Mutating a nanobody against the cation transport regulator ChaB

The target was ChaB, a bacterial protein described as a cation transport regulator. The binding site was a helical surface rich in arginine and polar side chains, together with nearby charged loops.

Target sequence: MAELNAEKRDDLDKGSFAFPKQRKEPLEDATHVRNAIARFNQVKDVSDDERDEAWKRIKAAAKKHGVDVKEKSWREIGK

Starting nanobody (VHH) sequence: QVQLQESGGGLVQPGGSLRLSCAASGTIFSDDVMGWYRQAPGKERELVASILDPSDLFYAESVEGRFTISRDNVKNTLYLQMNSLKPEDTAMYYCRDYKSRSWGQGTQVTVSS

In silico complex, binder last:
């Protein structure tokens, strides 16, 4: 994965995924960011490291799209 | 402040049906993501179904084909139609509006006796 400046370009593409390898949970707008949070724990066959990376992408997308996120980590989702 | 009110729970025999409703007080539901969760005794709260829009729905594997989530934009009410109920569906059911981050108080569904 070519990541130099890719995170900025991914934000511009609006098609970025929380789980890019699985192509799961689009982050293109505020509603999709909320949906990614809602369905986060339902994405199968992912490691905790992949969840940590997806959570970083969700927080970045949340900031970009004005979504307020109270959870400190993905382990707090739904609690 | 948004408050969500679930209703429609109760005691039902296996194979029966219930329809849960979730209505907001004070604030109209958005066209944003909403969901139903449940928590059985001794278990963590789990997502049962969620709706982004009528073409983008999610169901937990354990309820797929038996439960239907829907939203009435005129009444601003979220529904969960539960058919072919089983004892393992026994739980407190909660509605969530993700935009306001609100939870309902819960409605108890008990299957069996």
């Amino acid at each position: 994965m070519a990541e130099l400046n890719a995170e900025k370009r991914d934000d511009l593409d609006k098609g970025s995924f929380a789980f890019p390898k699985q192509r799961k949970e689009p982050l293109e707008d505020a509603t999709h960011v909320r949906n990614a949070i809602a369905r986060f724990n339902q994405v199968k066959d992912v490691s905790d490291d992949e969840r940590d990376e997806a959570w970083k992408r969700i927080k970045a997308a949340a900031k970009k799209h004005g979504v307020d996120v109270k959870e400190k980590s993905w382990r707090e989702i739904g609690k | 402040q948004v408050q969500l009110q679930e209703s429609g729970g109760g005691l039902v025999q296996p194979g029966g049906s219930l329809r849960l409703s979730c209505a907001a007080s004070g604030t109209i539901f958005s066209d944003d993501v909403m969901g139903w969760y449940r928590q059985a005794p001794g278990k963590e709260r789990e997502l049962v179904a969620s709706i982004l829009d009528p073409s983008d729905l999610f169901y937990a594997e354990s309820v797929e084909g038996r439960f239907t989530i829907s939203r009435d934009n005129v009444k601003n009410t979220l529904y969960l139609q539960m058919n072919s109920l089983k004892p393992e569906d026994t739980a407190m059911y909660y509605c969530r509006d993700y935009k306001s981050r609100s939870w309902g108080q819960g409605t108890q569904v008990t299957v069996s006796s």

All structures and binding changes here came from a computational model, and none was observed in an experiment. Numbering runs sequentially along each chain rather than following an antibody scheme. Every mutation was made in the nanobody, and each mutant was compared with the parent, meaning the best design up to that point.

At the start, the nanobody's CDR1 sat against target Thr31, Arg34 and Asn35. CDR2 covered the target's helical surface from Thr31 to Gln42, while CDR3 touched target Arg34 and Ala38 and reached the loop residues Asp68 and Lys70.

1. L52Q, S55D, K99L and R101N together were predicted to diminish binding greatly. In the parent, CDR2 Leu52 lay against target Thr31, His32 and Asn35, and Ser55 had no stable contact. In CDR3, Lys99 leaned on target Arg34, and Arg101 formed a salt bridge with target Asp68. The mutant could not be placed reliably, and no one mutation could be blamed.

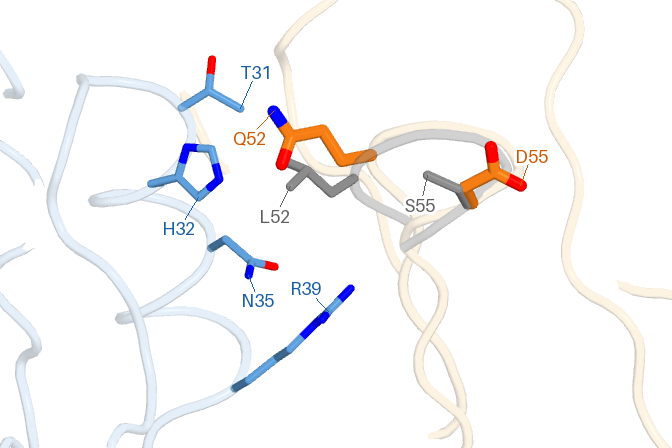
L52Q and S55D overlaid on the parent's pose near target Thr31, His32, Asn35 and Arg39, with old side chains gray, new ones orange and target residues blue. These views use one predicted model apiece and draw its polar contacts as dashes; the text counts only contacts that most of the models share.

2. With D32K and L52T, predicted affinity was lower. CDR1 Asp32 had hydrogen-bonded to target Thr31 and formed a salt bridge with target Arg34. Lysine would put a positive charge beside that arginine, while threonine would offer less nonpolar surface than Leu52. Either could have contributed, but there was no dependable pose to inspect.

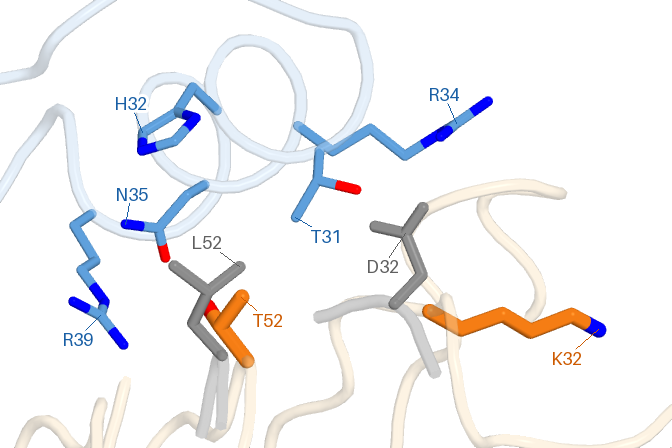
L52T and D32K with target Thr31, His32, Arg34, Asn35 and Arg39.

3. L57V with Y98W left predicted binding about the same. CDR2 position 57 only grazed target Arg39 with either side chain. CDR3 Tyr98 had rested on target Arg34 and Ala38, whereas tryptophan rested on Ile37 and Ala38. The nanobody's Arg101 also traded its salt bridge with target Asp68 for one with Glu71. There was apparently room for a larger ring, but with no net gain the parent was kept.

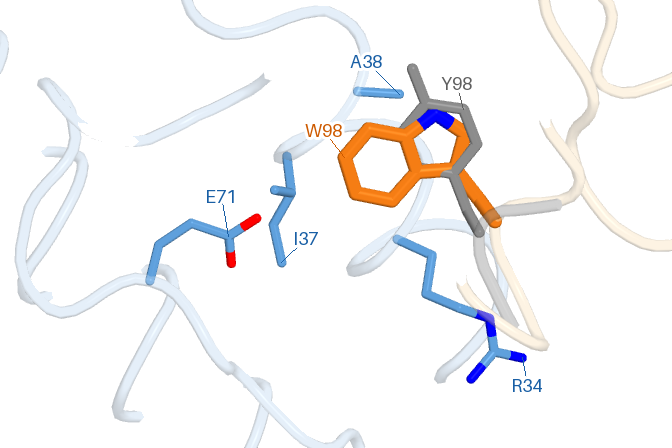
Y98W beside target Arg34, Ile37, Ala38 and Glu71.

4. The D32T and F58Y mutant was predicted to bind worse. Threonine removed the charge that paired with target Arg34. Tyrosine added a hydroxyl to the CDR2 ring that had lain against target Arg39 and Gln42. The lost salt bridge was a plausible cause, although the model found no convincing pose and the two effects were not separated.

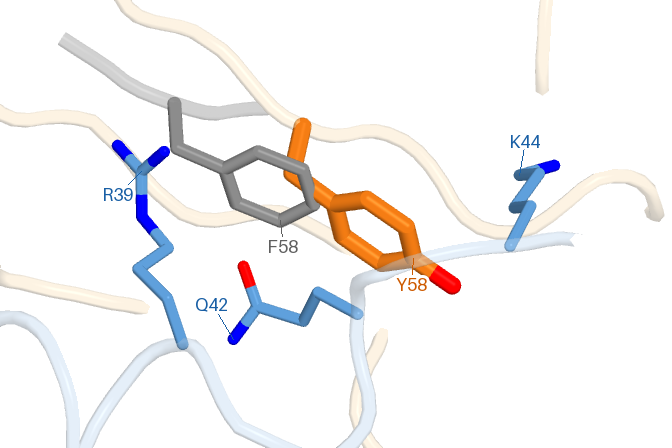
F58Y near target Arg39, Gln42 and Lys44.

5. For K99Y alone, the predicted effect was strongly negative. Lys99 had lain against target Arg34 despite their like charges, presumably using the hydrocarbon part of its side chain. The tyrosine mutant had no reliable pose. A broad, rigid ring may fit poorly where a slender, flexible chain had been.

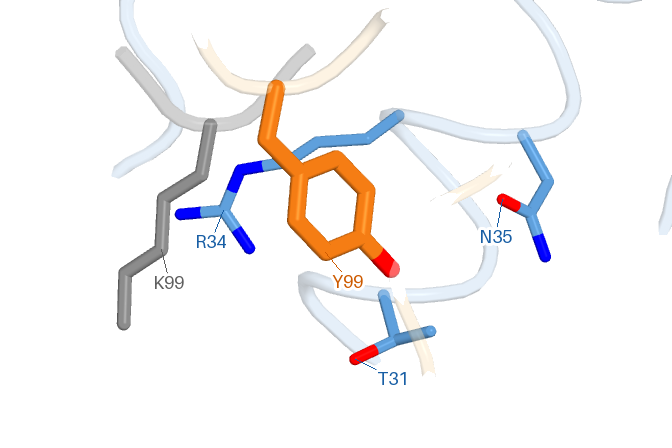
K99Y with target Thr31, Arg34 and Asn35.

6. D32Q plus L57E was less likely to bind, by the model. Glutamine is longer than aspartate and lacks the charge needed for a salt bridge with target Arg34. Glutamate added an acid at a position that had only brushed target Arg39. The binding mode became uncertain, and any attraction to that arginine was evidently not enough to compensate.

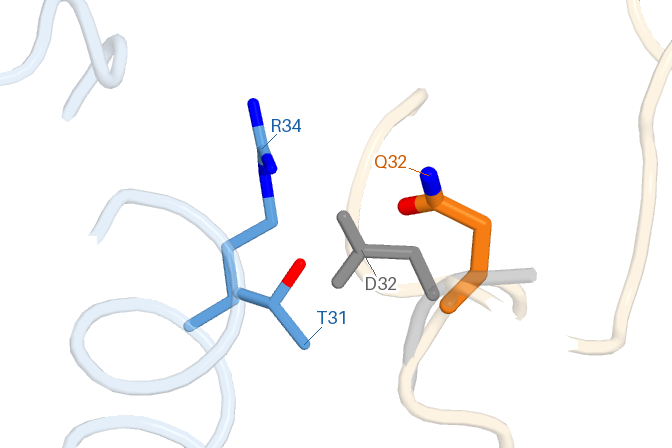
D32Q next to target Thr31 and Arg34.

7. D32Q on its own also lowered predicted affinity. Again no trustworthy pose emerged, so L57E was not needed to account for the previous loss. Glutamine can still make hydrogen bonds, which suggested that the charge or the short reach of Asp32 mattered to its contacts with target Thr31 and Arg34.

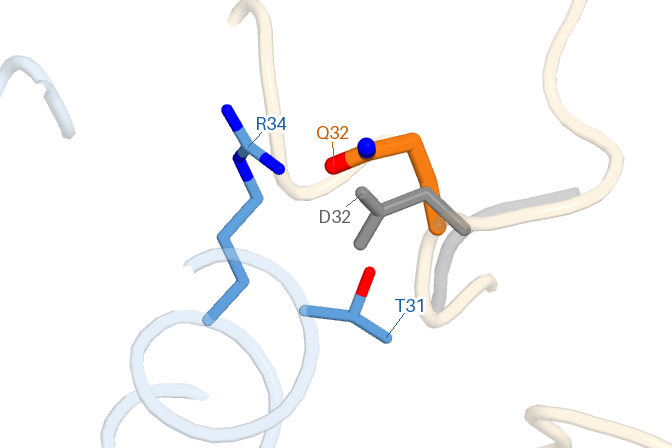
D32Q overlaid on the parent's pose at target Thr31 and Arg34.

8. The single mutation L52H was predicted to bind far worse. Leucine had supplied a branched, nonpolar surface against target Thr31, His32 and Asn35. Histidine's flat, polar ring may have suited that spot poorly in shape or in hydrogen bonding, but the model did not settle on a pose that could show which.

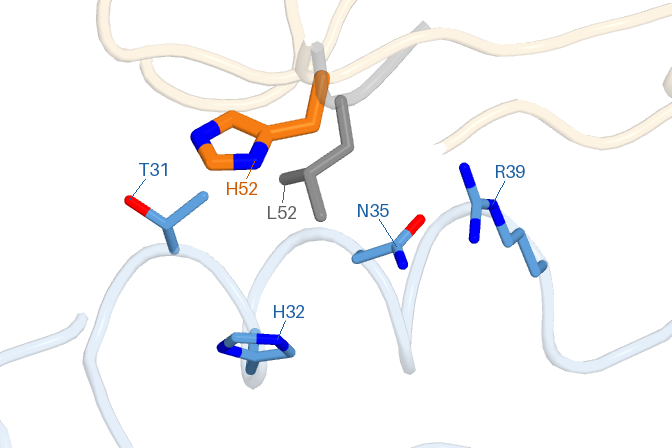
L52H among target Thr31, His32, Asn35 and Arg39.

9. F58H made essentially no difference to predicted affinity. Like phenylalanine, histidine lay against target Arg39 and Gln42, and it added a hydrogen bond to Gln42. The new bond may simply have offset the loss of nonpolar surface. The mutation was not carried forward, though it showed that the model tolerated a polar residue here.

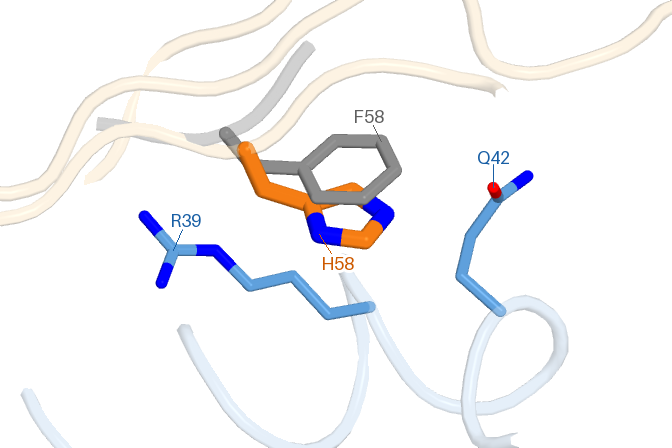
F58H against target Arg39 and Gln42.

10. Combining L52W, D56W, F58L and Y98I gave a large negative predicted effect. CDR2 Asp56 had held target Arg39 through a salt bridge and a backbone hydrogen bond, and tryptophan could not replace that charge. The mutant also added bulk at position 52 and removed the rings at 58 and 98. With no credible pose, crowding and lost contacts were both possible explanations.

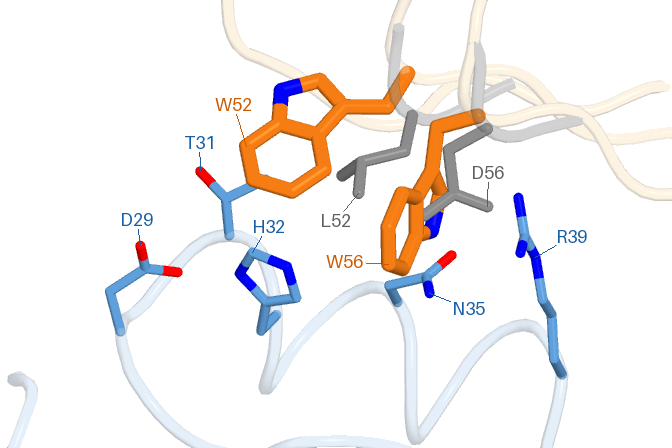
L52W and D56W overlaid on the parent's pose near target Asp29, Thr31, His32, Asn35 and Arg39.

11. V33D with Y98W was much less likely to bind, by the model. CDR1 Val33 had nestled against target Arg34 and Asn35, and the mutant had no well-defined pose. Since Trp98 was tolerated in mutant 3, suspicion fell mainly on Asp33. Even beside an arginine, an acid can be costly if it must shed water to fill a nonpolar residue's place.

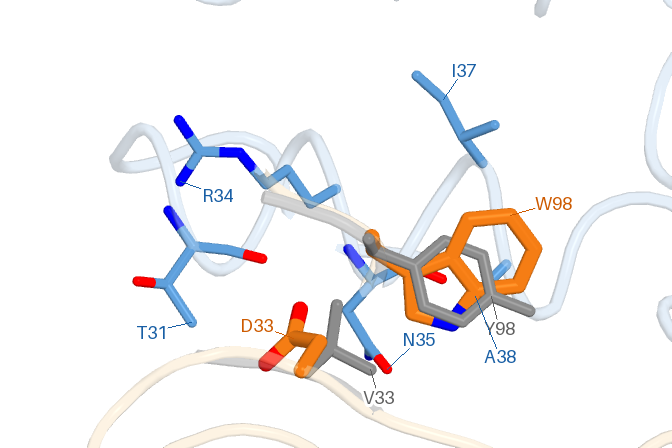
Y98W and V33D overlaid on the parent's pose with target Thr31, Arg34, Asn35, Ile37 and Ala38.

12. Predicted affinity was far lower with L52Q and K99L. This pair from mutant 1 was enough to leave the pose unresolved without S55D or R101N. It put a polar amide where Leu52 had met target Thr31, His32 and Asn35, and a shorter, branched chain where Lys99 had met target Arg34. The share due to each remained unknown.

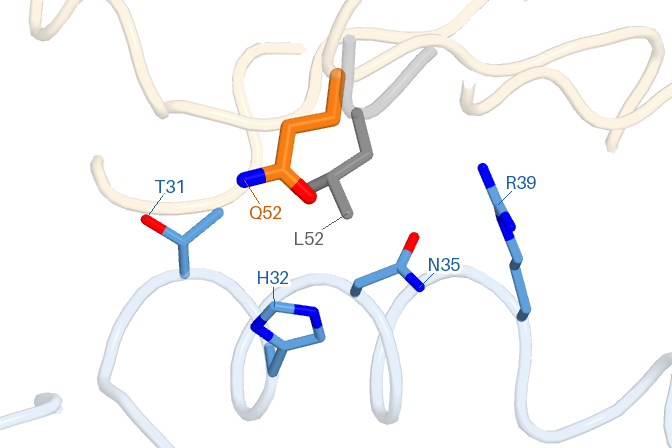
L52Q overlaid on the parent's pose beside target Thr31, His32, Asn35 and Arg39.

13. L52D and R96G were predicted to diminish binding sharply. Aspartate brought a charge into the spot leucine had filled against the target helix. Arg96 had no persistent target contact in the parent, but glycine there might have loosened the base of CDR3. Both explanations were tentative, as the complex could not be modelled with confidence.

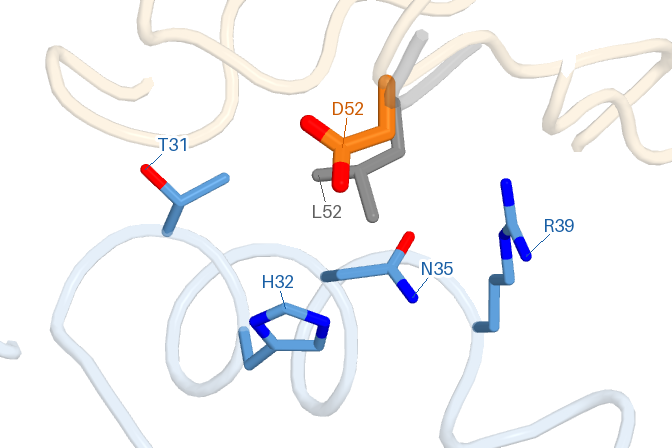
L52D overlaid on the parent's pose near target Thr31, His32, Asn35 and Arg39.

14. The D32N mutant was predicted to bind worse. Asparagine has nearly the size and shape of aspartate without its charge, yet it too gave no dependable pose. Together with the lysine, threonine and glutamine mutants, this pointed to the salt bridge with target Arg34 as the feature that mattered most at nanobody position 32.

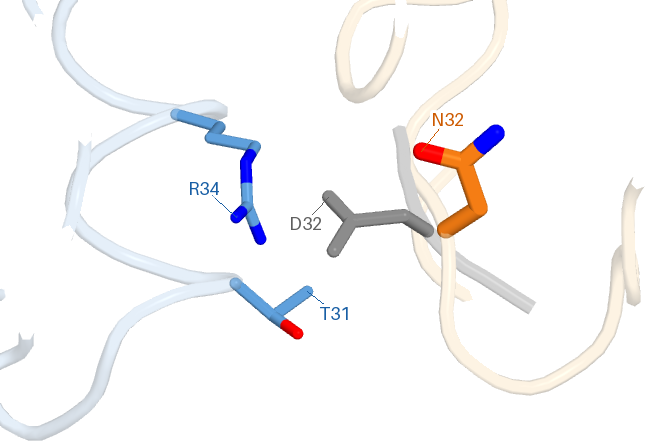
D32N beside target Thr31 and Arg34.

15. F58S with Y98F was predicted to boost binding. Ser58 hydrogen-bonded to target Arg39 and Gln42 while still resting against Arg39, so a small hydroxyl group seemed to suit these polar neighbors. Phe98 kept the contact with target Ala38, though it no longer lay steadily against Arg34. Neither mutation was tested alone, so the gain belonged to the pair, and this mutant became the parent.

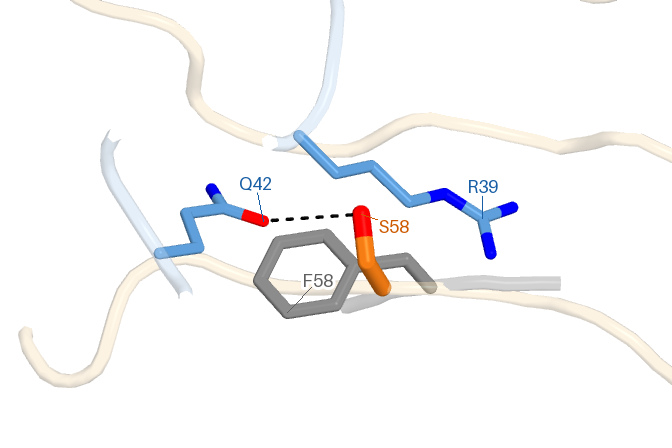
F58S with target Arg39 and Gln42.

16. S58L and F98Y, made on the new parent, had a strongly negative predicted effect. Leucine could not make serine's side-chain hydrogen bonds, and no reliable pose was found. Tyr98 merely restored the starting residue, making Leu58 the likelier cause. Size alone would not explain it, since phenylalanine and histidine had both fitted. Leucine's branched shape may have sat badly against target Arg39 and Gln42.

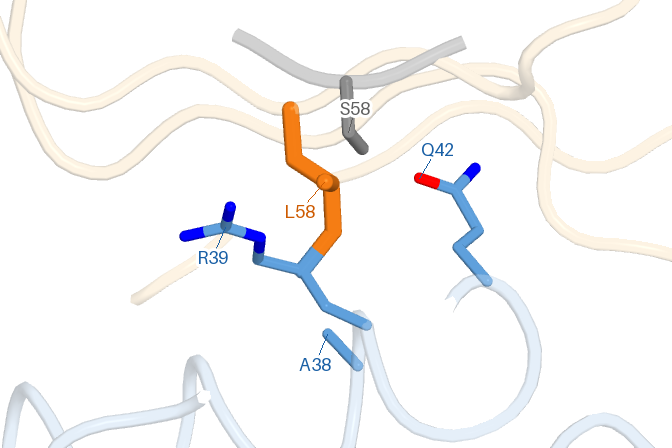
S58L near target Ala38, Arg39 and Gln42.

17. With R101Q, predicted affinity was higher. In this parent, CDR3 Arg101 lay against target Lys70 without the salt bridge to Asp68 seen at the start. Glutamine kept the Lys70 contact and hydrogen-bonded to both the side chain and the backbone of target Asp68. Those bonds, along with the removal of a positive charge beside a lysine, probably explained the gain. Gln101 joined Ser58 and Phe98 in the next parent.

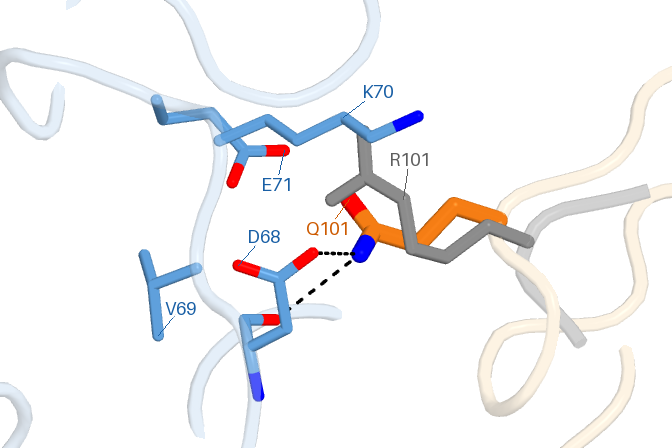
R101Q at the target loop of Asp68, Val69, Lys70 and Glu71.

18. L52A alone was predicted to bind much worse. Leu52 had been pressed against target Thr31 and Asn35, whereas alanine only skimmed those residues and Arg39. The nanobody's Asp56 gained a hydrogen bond to target Asn35, but this apparently did not make up for the looser fit in this parent.

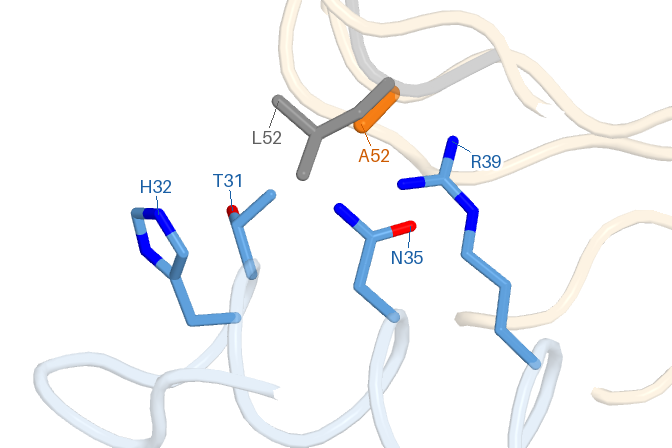
L52A with target Thr31, His32, Asn35 and Arg39.

19. D31R, L52A, D53S and S58G together were predicted to bind better. Neither Arg31 in CDR1 nor Ser53 in CDR2 held a stable target contact, and the aspartates they replaced had made little or none. Ala52 now rested on target Asn35. Gly58 gave up serine's hydrogen bond to target Gln42 and only brushed Arg39. Meanwhile, framework Leu47 gained a backbone hydrogen bond to target Gln42, and the nanobody's Asp32 settled against target Arg34. Smaller CDR2 side chains may have let the nanobody seat differently, but the contacts did not fully explain why L52A was now tolerated. All four mutations were kept, with none individually credited.

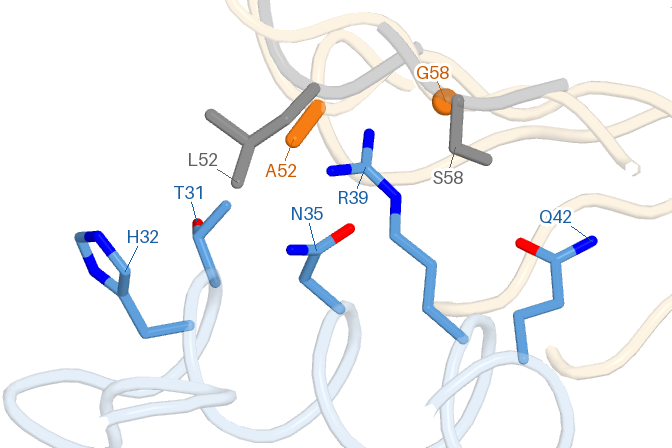
L52A and S58G near target Thr31, His32, Asn35, Arg39 and Gln42.

Mutant 19 was the best design overall, predicted to bind far better than the start and with a confidently modelled interface. Relative to the starting nanobody, it carried D31R, L52A, D53S, F58G, Y98F and R101Q.

Final sequence: QVQLQESGGGLVQPGGSLRLSCAASGTIFSRDVMGWYRQAPGKERELVASIASPSDLGYAESVEGRFTISRDNVKNTLYLQMNSLKPEDTAMYYCRDFKSQSWGQGTQVTVSS

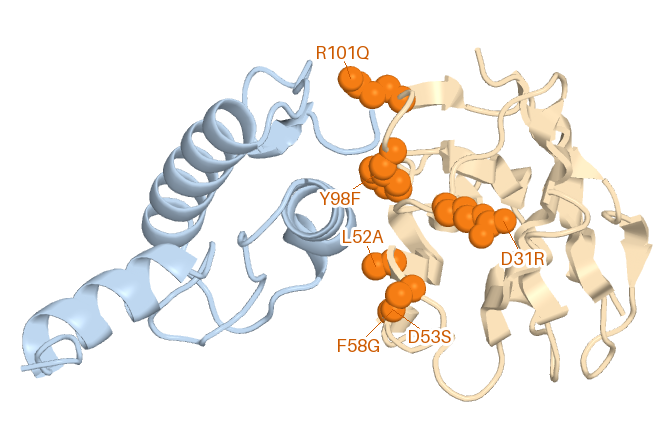
The final complex, with the target pale blue, the nanobody pale orange and side chains that differ from the start as orange spheres.

Overall, the predictions favored an acidic partner for each of the target's arginines at this site. The nanobody's Asp32 paired with target Arg34, and every replacement lowered predicted affinity, even asparagine. Asp56 paired with target Arg39, supported by a hydrogen bond from Ser50, although Asp56 was never mutated alone. Around target Arg34, Asn35 and Ala38, the model favored a small nonpolar Val33, a flexible Lys99 and an aromatic ring at position 98.

Near target Asp68 and Lys70, neutral Gln101 was preferred to arginine. The final pose also drew on contacts that were not tested individually: Arg96 and framework Glu44 formed salt bridges with target Glu71 and Lys79, respectively, and framework Tyr37 and Trp103 lay against target Gly78.

In CDR2, the favored designs had serine or glycine at position 58 and a nonpolar residue at 52, either leucine or, only alongside the other mutations of mutant 19, alanine. The predictions argued against losing the charge at 32, placing an acid at 33 or a tyrosine at 99, and using polar or very bulky residues at 52 or leucine at 58, though several of these were seen only in combinations.